# A helical minibinder against isochorismatase

The binder covers a patch of isochorismatase made of loops, short helical stretches and parts of strands, with aromatic side chains in the middle and charged ones around the rim. All structures and effects described here come from computation and may not reflect real binding.

Target sequence: MLRAMSLTPTALMLLGVQRCRLEGHPHERELARQWAHAVDEARAVGQLIVLMQWDGLPDTPGETFGKGWTLHPDFRVEAGDLPVRAGLPDAFWHTDLAAELHARAVHEVVLLALPDVPELAATAQAAQEAGFTVRVLDALMPA

Starting binder, 68 residues: SLTIGQEFIQRVDEQIRRIEAAGGAISREEALEVLADLMLTLDNIAETRNPPADEVGQARRMIEDAAQ

The predicted pose of the binder on its target:
């Protein structure tokens, strides 16, 4: 017997869970743990998980279809998650993201990214312009 | 417009042509590393995007054939 899944109005968007962004970071293990915990909490309350992969230029660490472009090994797309592929400047530019979120009755997006990346501010602005309530989740480092 | 599977097949073909054109300028070990990274990416695409099985199969065969 299948039950209808309850959709919430909130999506948690991880802005670049790619090897090129996390591997080699001085705090990689703690960031991966904190991001995985945020994902677990969001799933526990029925929020949609959006996993972004940013396309990258040839001969850069994040080159599209390169090893660095792939998801960090601590993260996998689970049933019900929304994987999104985007180019810069933001997650909505030339993507179906807004339509996919609206189809799922999402009206609030919570953004999680590495600190100070330009695509965080750009995506927050694009989400607001598309009509979403936007919240940025602080990526806390352990004390 | 191409599907992500067709797009990746083009990328695999391009990389194999680069390896072949490099001839002795690239070692066998370096060539196999490129092919291994393509296989890792193929697995990522298959798991995250669920492309048609025939496109996954084609890309896999191209990579395996080039590795021999």
């Amino acid at each position: 017997m299948l039950r209808a899944m309850s959709l919430t109005p909130t999506a948690l968007m991880l802005l670049g869970v790619q090897r090129c962004r996390l591997e080699g970071h001085p705090h990689e293990r703690e960031l991966a743990r904190q991001w995985a915990h945020a994902v677990d909490e969001a799933r526990a309350v029925g929020q949609l998980i959006v996993l972004m992969q940013w396309d990258g230029l040839p001969d850069t660490p994040g080159e599209t279809f390169g090893k660095g472009w792939t998801l960090h090994p601590d993260f996998r797309v689970e049933a019900g998650d929304l994987p999104v592929r985007a180019g810069l400047p933001d997650a909505f530019w030339h993507t179906d993201l807004a339509a996919e979120l609206h189809a799922r009755a999402v009206h609030e997006v919570v953004l999680l990214a590495l600190p100070d990346v330009p695509e965080l501010a750009a995506t927050a602005q694009a989400a607001q312009e598309a009509g979403f309530t936007v919240r940025v989740l602080d990526a806390l480092m352990p004390a | 417009s191409l599907t992500i599977g067709q797009e990746f097949i083009q990328r695999v073909d391009e990389q194999i042509r680069r390896i072949e054109a490099a001839g002795g300028a690239i070692s066998r070990e370096e060539a196999l590393e490129v092919l291994a990274d393509l296989m890792l990416t193929l697995d990522n695409i298959a798991e995250t995007r669920n492309p048609p099985a025939d496109e996954v199969g084609q890309a896999r065969r191209m990579i395996e054939d080039a590795a021999q």

The binder's first helix lies against the target's Phe65, reaching Glu63 and Arg85 on either side. Its second helix also meets Phe65, then runs across the target's Trp69 and Thr70 toward Gln53, Arg76 and Pro83. Every replacement is in the binder, and each mutant is made from the best design so far and compared with it.

## 1. Arg11Glu and Leu40Val

Arg11, in the first helix, forms a salt bridge with target Glu63, hydrogen-bonds to the Thr64 backbone and leans on Phe65. Leu40, in the second, rests against target Lys67 and Thr70. In predicted binding, the mutant underperforms the starting design.

Glu11 keeps only the Phe65 contact, and Val40 has no steady partner. Repulsion from Glu63 and valine's shorter reach are both plausible causes.

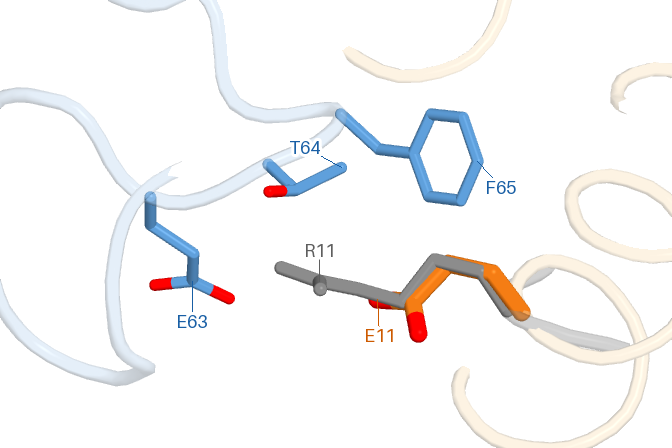
Arg11Glu beside target Glu63, Thr64 and Phe65, with the old side chain gray, the new one orange and the target's residues blue. Each close-up shows one of several predicted models, with close polar atoms joined by dashes; the text goes by what most predictions agree on, which may be fewer bonds.

## 2. Thr41Val

Thr41, in the second helix, hydrogen-bonds to the backbone of target Phe65 and touches Phe65, Trp69 and Thr70. The predicted consequence of valine here is weakened binding.

Val41 keeps these neighbors and adds Gly66, but cannot make the hydrogen bond; the binder's Arg11 also loses its bond to target Thr64. As valine and threonine are similar in shape, the hydroxyl is probably what matters.

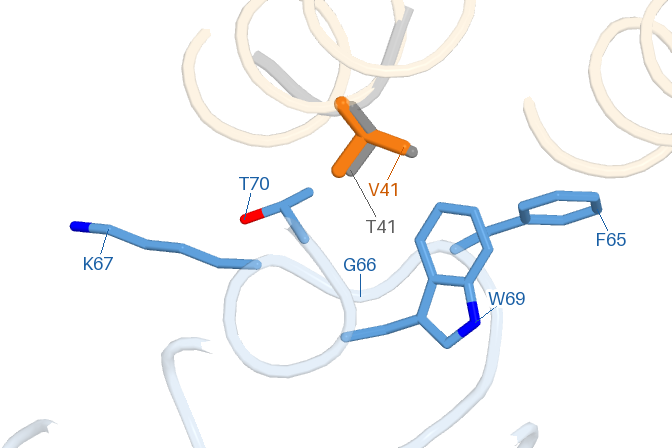
Thr41Val among target Phe65, Gly66, Lys67, Trp69 and Thr70.

## 3. Phe8Leu

Phe8, in the first helix, sets its ring against target Phe65. With leucine, the predicted outcome is a large loss of affinity.

The mutant cannot be placed reliably on the target, so its contacts are unknown. A smaller, branched side chain may be a poor substitute for ring-to-ring contact.

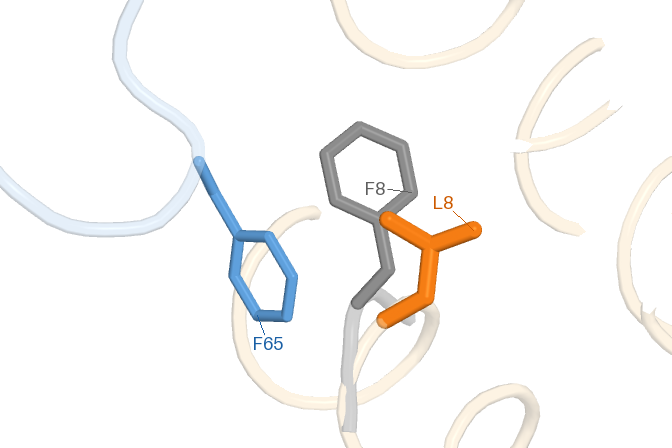
Phe8Leu near target Phe65, overlaid on the earlier design's pose.

## 4. Ile45Thr

Ile45, in the second helix, lies against target Phe65 and Trp69. The computed effect of threonine is strongly unfavorable for binding.

No trustworthy arrangement of the complex emerges. Threonine is smaller and more polar, which presumably suits these aromatic rings badly.

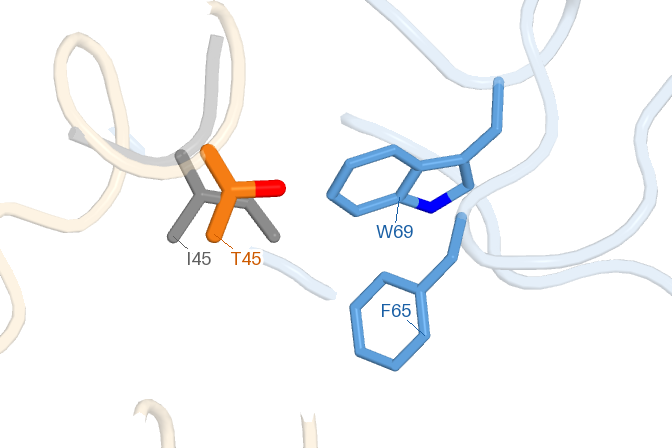
Ile45Thr near target Phe65 and Trp69, overlaid on the earlier design's pose.

## 5. Arg11Tyr

Here tyrosine replaces the arginine that touches target Glu63, Thr64 and Phe65. The complex is predicted to form more readily, and this mutant becomes the best design so far.

Tyr11 hydrogen-bonds to Glu63 and lies against both Glu63 and Phe65. The salt bridge and the Thr64 bond are gone, so a broad, rigid ring seems to be worth more here than a positive charge.

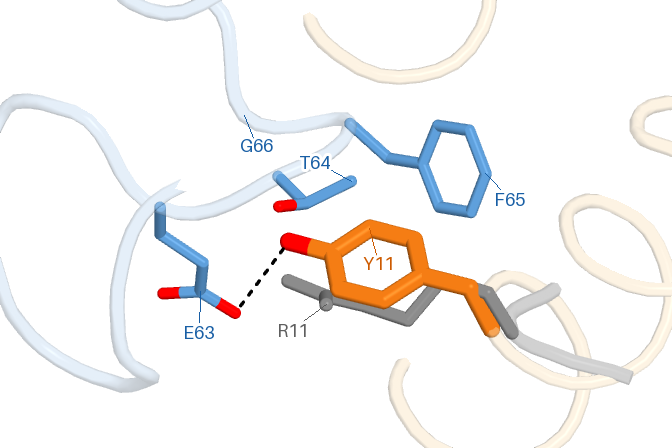
Arg11Tyr beside target Glu63, Thr64, Phe65 and Gly66.

## 6. Glu7Met

Glu7, in the first helix, touches target Phe65 and forms a salt bridge with Arg85. The mutant is expected to engage the target far less strongly than the best design so far.

Met7 only grazes those residues, while the binder's Thr48 and Arg49 lose target Val77 and Pro83, respectively. The salt bridge probably helps to seat this side of the interface, a job an uncharged chain cannot do.

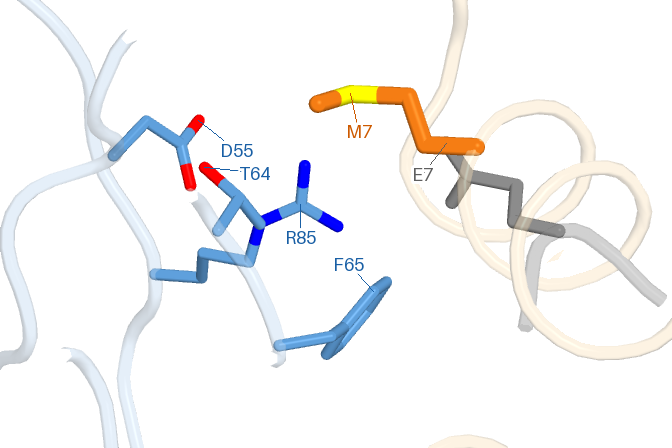
Glu7Met with target Asp55, Thr64, Phe65 and Arg85.

## 7. Glu7Arg and Arg18Gln

Both residues form salt bridges from the first helix in the current design, Glu7 with target Arg85 and Arg18 with target Asp59. Predicted binding falls far short of the best design so far.

The mutant's position on the target is uncertain. Arg7 would face a like charge and Gln18 cannot form a salt bridge, so either could be responsible.

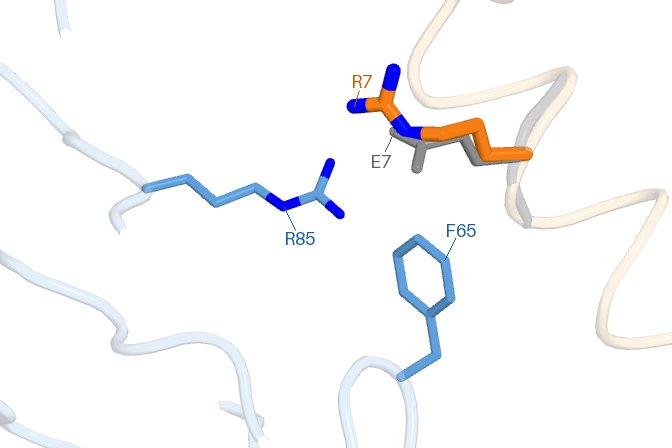
Glu7Arg near target Phe65 and Arg85, overlaid on the earlier design's pose.

## 8. Tyr11Ala

Tyr11 covers target Glu63 and Phe65 and hydrogen-bonds to the former. The modelled consequence of trimming it to alanine is greatly weakened binding.

Ala11 still touches Phe65 but no longer reaches Glu63. The position appears to need enough bulk to span both.

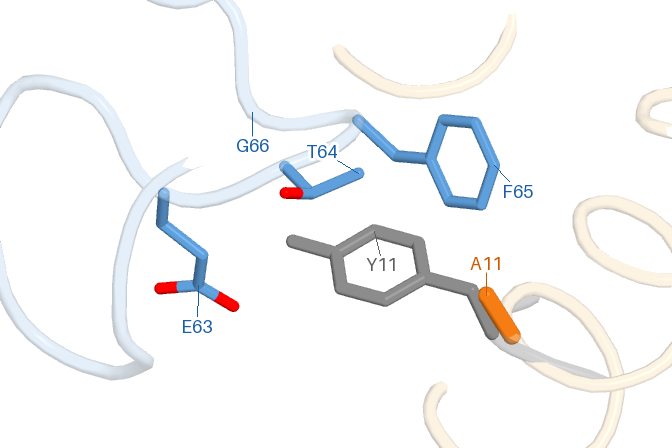
Tyr11Ala beside target Glu63, Thr64, Phe65 and Gly66.

## 9. Phe8Met and Tyr11Gln

Phe8 and Tyr11 both meet target Phe65, and Tyr11 also holds Glu63. The predicted outcome is a steep drop in affinity.

There is no dependable complex to inspect. Exchanging both rings for flexible chains probably leaves Phe65 poorly covered, though neither replacement can be singled out.

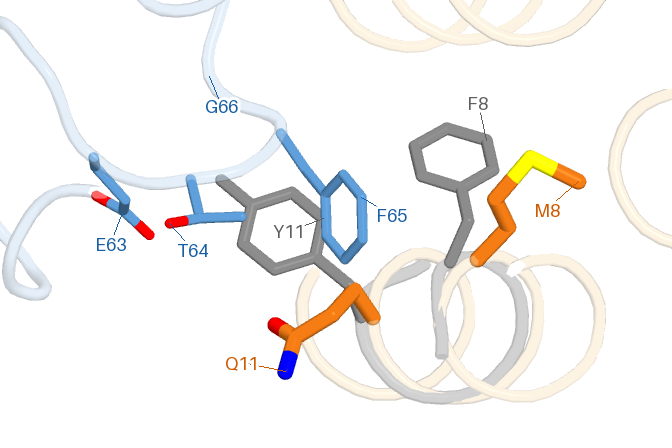
Phe8Met and Tyr11Gln near target Glu63, Thr64, Phe65 and Gly66, overlaid on the earlier design's pose.

## 10. Phe8Leu with Tyr11 present

Leucine again replaces the ring that faces target Phe65, now in the design carrying Tyr11. The computed effect is heavily unfavorable for binding.

Leu8 does touch Phe65, but the second helix loses its contacts from Asp37 and Leu40 to target Lys67, and from Leu40 to Thr70, while its Arg49 picks up target Val84. Phe8 may therefore help set how both helices sit.

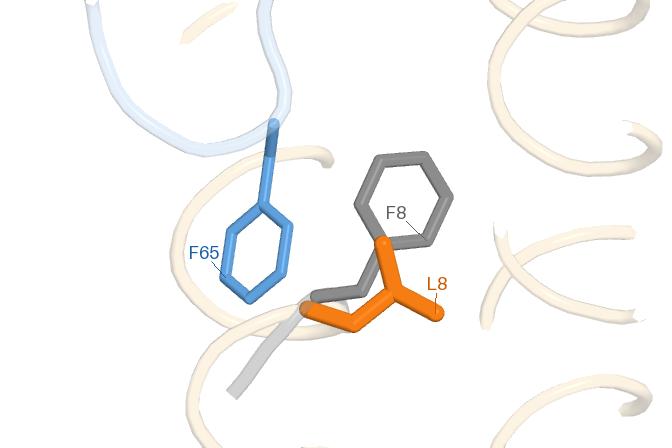
Phe8Leu against target Phe65.

## 11. Glu47Gln and Arg49Gly

In the current design, the second helix's Glu47 only brushes target Arg76, while Arg49 hydrogen-bonds to target Gln53 and touches Pro83. The complex is predicted to form about as readily as before, and the replacements are not kept.

Gly49 makes no lasting contact, but Gln47 meets target Val77 and hydrogen-bonds to its backbone. The binder's Thr48 shifts from Val77 to Pro83, and its Leu40 loses Lys67. Gains may offset losses, or the old side chains may have contributed little.

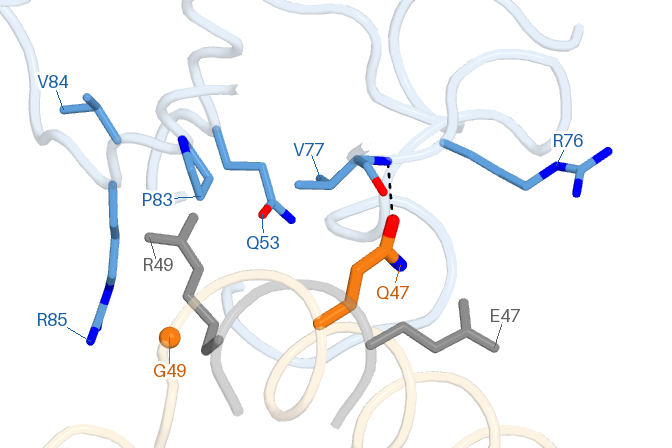
Glu47Gln and Arg49Gly with target Gln53, Arg76, Val77, Pro83, Val84 and Arg85.

## 12. Arg18Pro

Arg18 pairs with target Asp59 at the edge of the interface. With proline, the binder is expected to hold the target much less strongly.

Pro18 has no stable partner, and the binder's Leu40 loses target Lys67. Proline removes the charge and also tends to distort helices, so the salt bridge may be only part of the explanation.

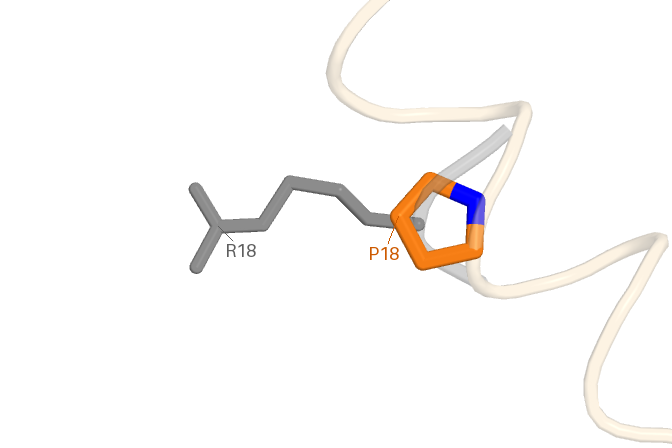
Arg18Pro, with the old binder overlaid on the new pose and no target residue near enough to draw.

## 13. Glu7His and Ile45Met

Glu7 touches target Phe65 and pairs with Arg85; Ile45 sits against target Phe65 and Trp69. In predicted binding, the mutant trails the best design so far by a wide margin.

Its placement is unresolved. Losing the acid is a likely cause, given Glu7Met, and methionine's fit at position 45 cannot be judged separately.

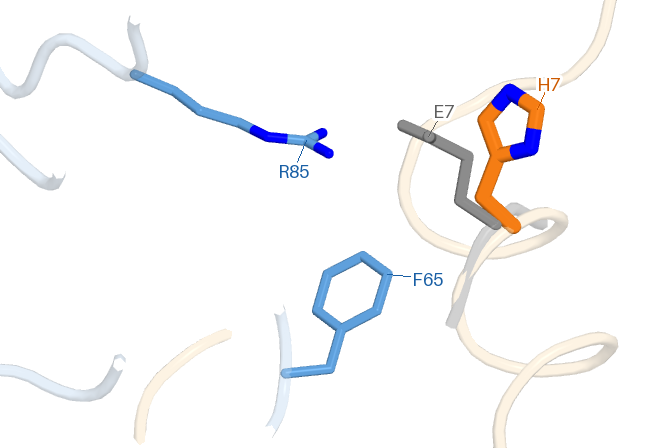
Glu7His near target Phe65 and Arg85, overlaid on the earlier design's pose.

## 14. Asn44His and Arg49Tyr

Both second-helix residues hydrogen-bond to target Gln53; Asn44 also touches Thr70, and Arg49 touches Pro83. The predicted consequence is strengthened binding, and this mutant, which retains Tyr11, becomes the best design so far.

Both bonds survive. His44 nestles among target Gln53, Trp69, Thr70 and Leu71, and Tyr49 lies along Pro83 and Arg85. The binder's Ile4 gains target Arg85, and its Thr48 gains Pro83. The rings probably cover more surface while keeping the polar contacts, but the credit belongs to the pair.

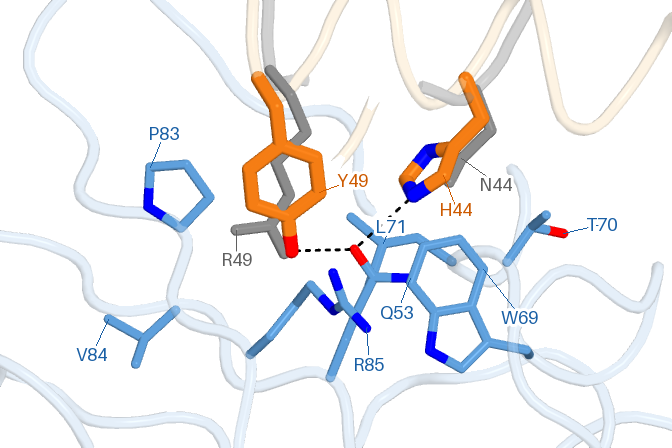
Asn44His and Arg49Tyr with target Gln53, Trp69, Thr70, Leu71, Pro83, Val84 and Arg85.

## 15. Tyr49Phe

This removes the hydroxyl from Tyr49, which hydrogen-bonds to target Gln53 and rests on Pro83 and Arg85. The predicted outcome is essentially unchanged affinity, and tyrosine stays.

Phe49 keeps Pro83 and Arg85 but loses the bond, and the binder's His44 sits less snugly against Gln53. The hydroxyl seems to add little.

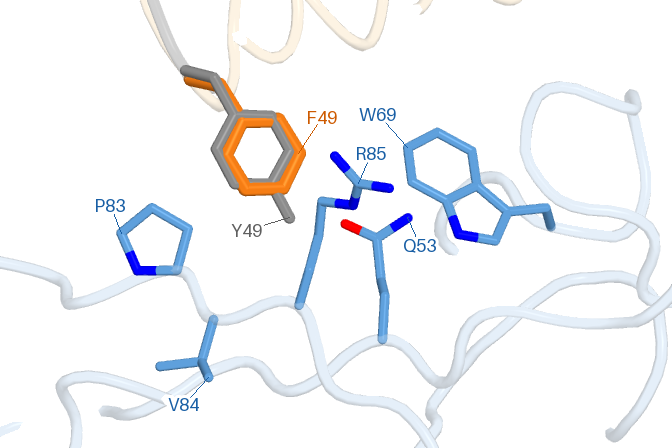
Tyr49Phe with target Gln53, Trp69, Pro83, Val84 and Arg85.

## 16. Phe8Gln

A polar amide replaces the Phe8 ring that meets target Phe65. The modelled effect is sharply unfavorable for binding.

Gln8 hardly reaches Phe65, and the binder's Asp37, Leu40 and Thr41 lose target Lys67, Thr70 and Trp69, respectively. As with leucine, the disturbance spreads to the second helix, suggesting that the ring supports the wider interface.

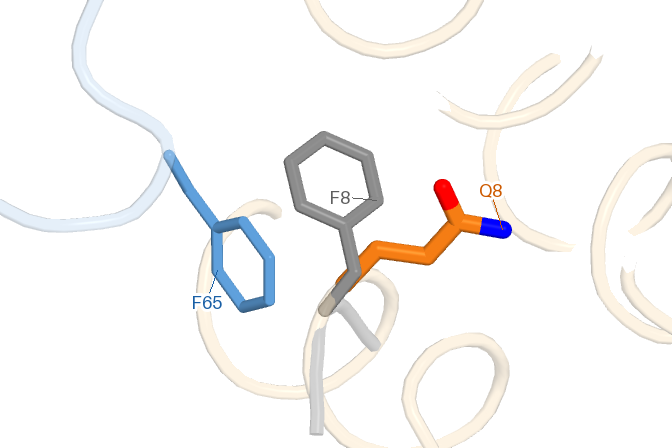
Phe8Gln near target Phe65.

## 17. Tyr11Phe and Glu47Asp

Tyr11 hydrogen-bonds to target Glu63 and touches Phe65, and in this design Glu47 forms a salt bridge with target Arg76. The complex is expected to form about as readily, and neither replacement is carried forward.

Phe11 still covers Glu63 and Phe65, while the shorter Asp47 scarcely meets Arg76. Unless the changes compensate for each other, both the hydrogen bond and the salt bridge appear dispensable.

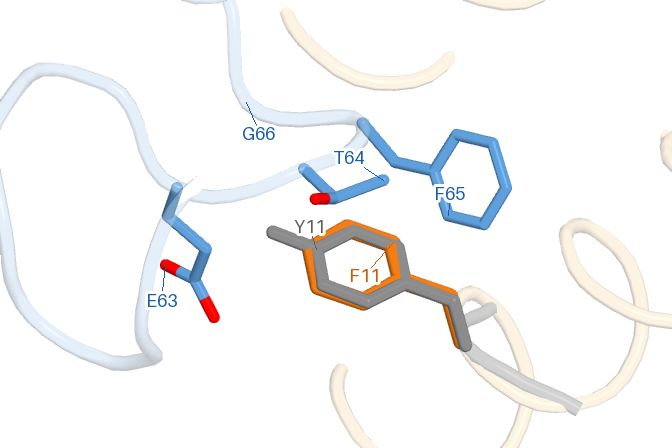
Tyr11Phe beside target Glu63, Thr64, Phe65 and Gly66.

## 18. Tyr49Glu

An acid replaces the ring that contacts target Gln53, Pro83 and Arg85. The mutant is predicted to engage the target far less strongly than the best design so far.

Glu49 only skims Pro83 and makes no salt bridge with Arg85, and the binder's Thr48 loses Pro83. Since glycine was tolerated here in an earlier double mutant, the cost may lie in the negative charge as well as the missing ring.

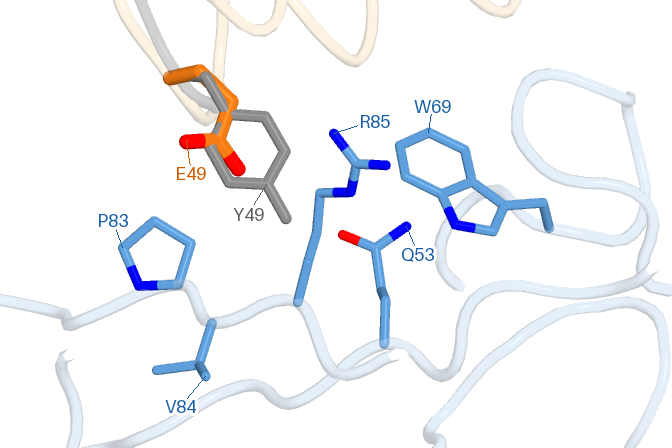
Tyr49Glu with target Gln53, Trp69, Pro83, Val84 and Arg85.

## What this target wants from a binder

The best design overall is mutant 14, carrying Arg11Tyr, Asn44His and Arg49Tyr. Its interface is modelled with confidence, and its predicted binding is far better than the starting design's.

Final sequence: SLTIGQEFIQYVDEQIRRIEAAGGAISREEALEVLADLMLTLDHIAETYNPPADEVGQARRMIEDAAQ

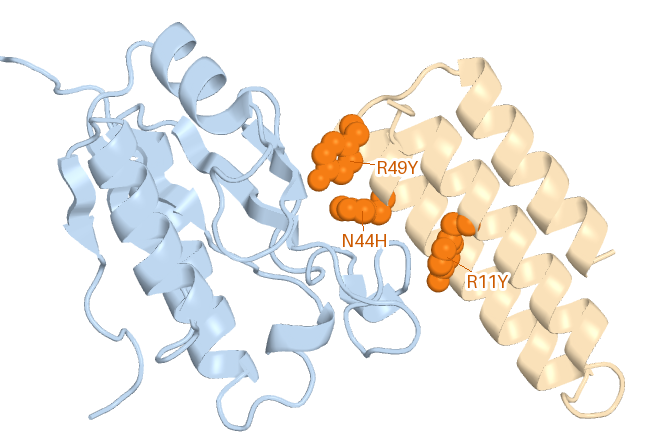
The whole final complex, with the target pale blue, the binder pale orange and the side chains that differ from the start as orange spheres.

The predictions favor enclosing target Phe65 from both helices. That calls for phenylalanine at binder position 8, an aromatic ring at 11 that also reaches target Glu63, and a hydrophobic side chain such as isoleucine at 45. Binder Thr41 adds a hydroxyl for the Phe65 backbone.

At the rim, they favor binder Glu7 opposite target Arg85 and, less certainly, binder Arg18 opposite target Asp59. Histidine at binder position 44, together with tyrosine or phenylalanine at 49, suits the surface around target Gln53 and Pro83. Position 47 and the tyrosine hydroxyls look more forgiving.

They argue against losing the binder's rings at 8 or 11, the acid at 7 or the hydroxyl at 41, and against a small polar residue at 45, proline at 18 or glutamate at 49.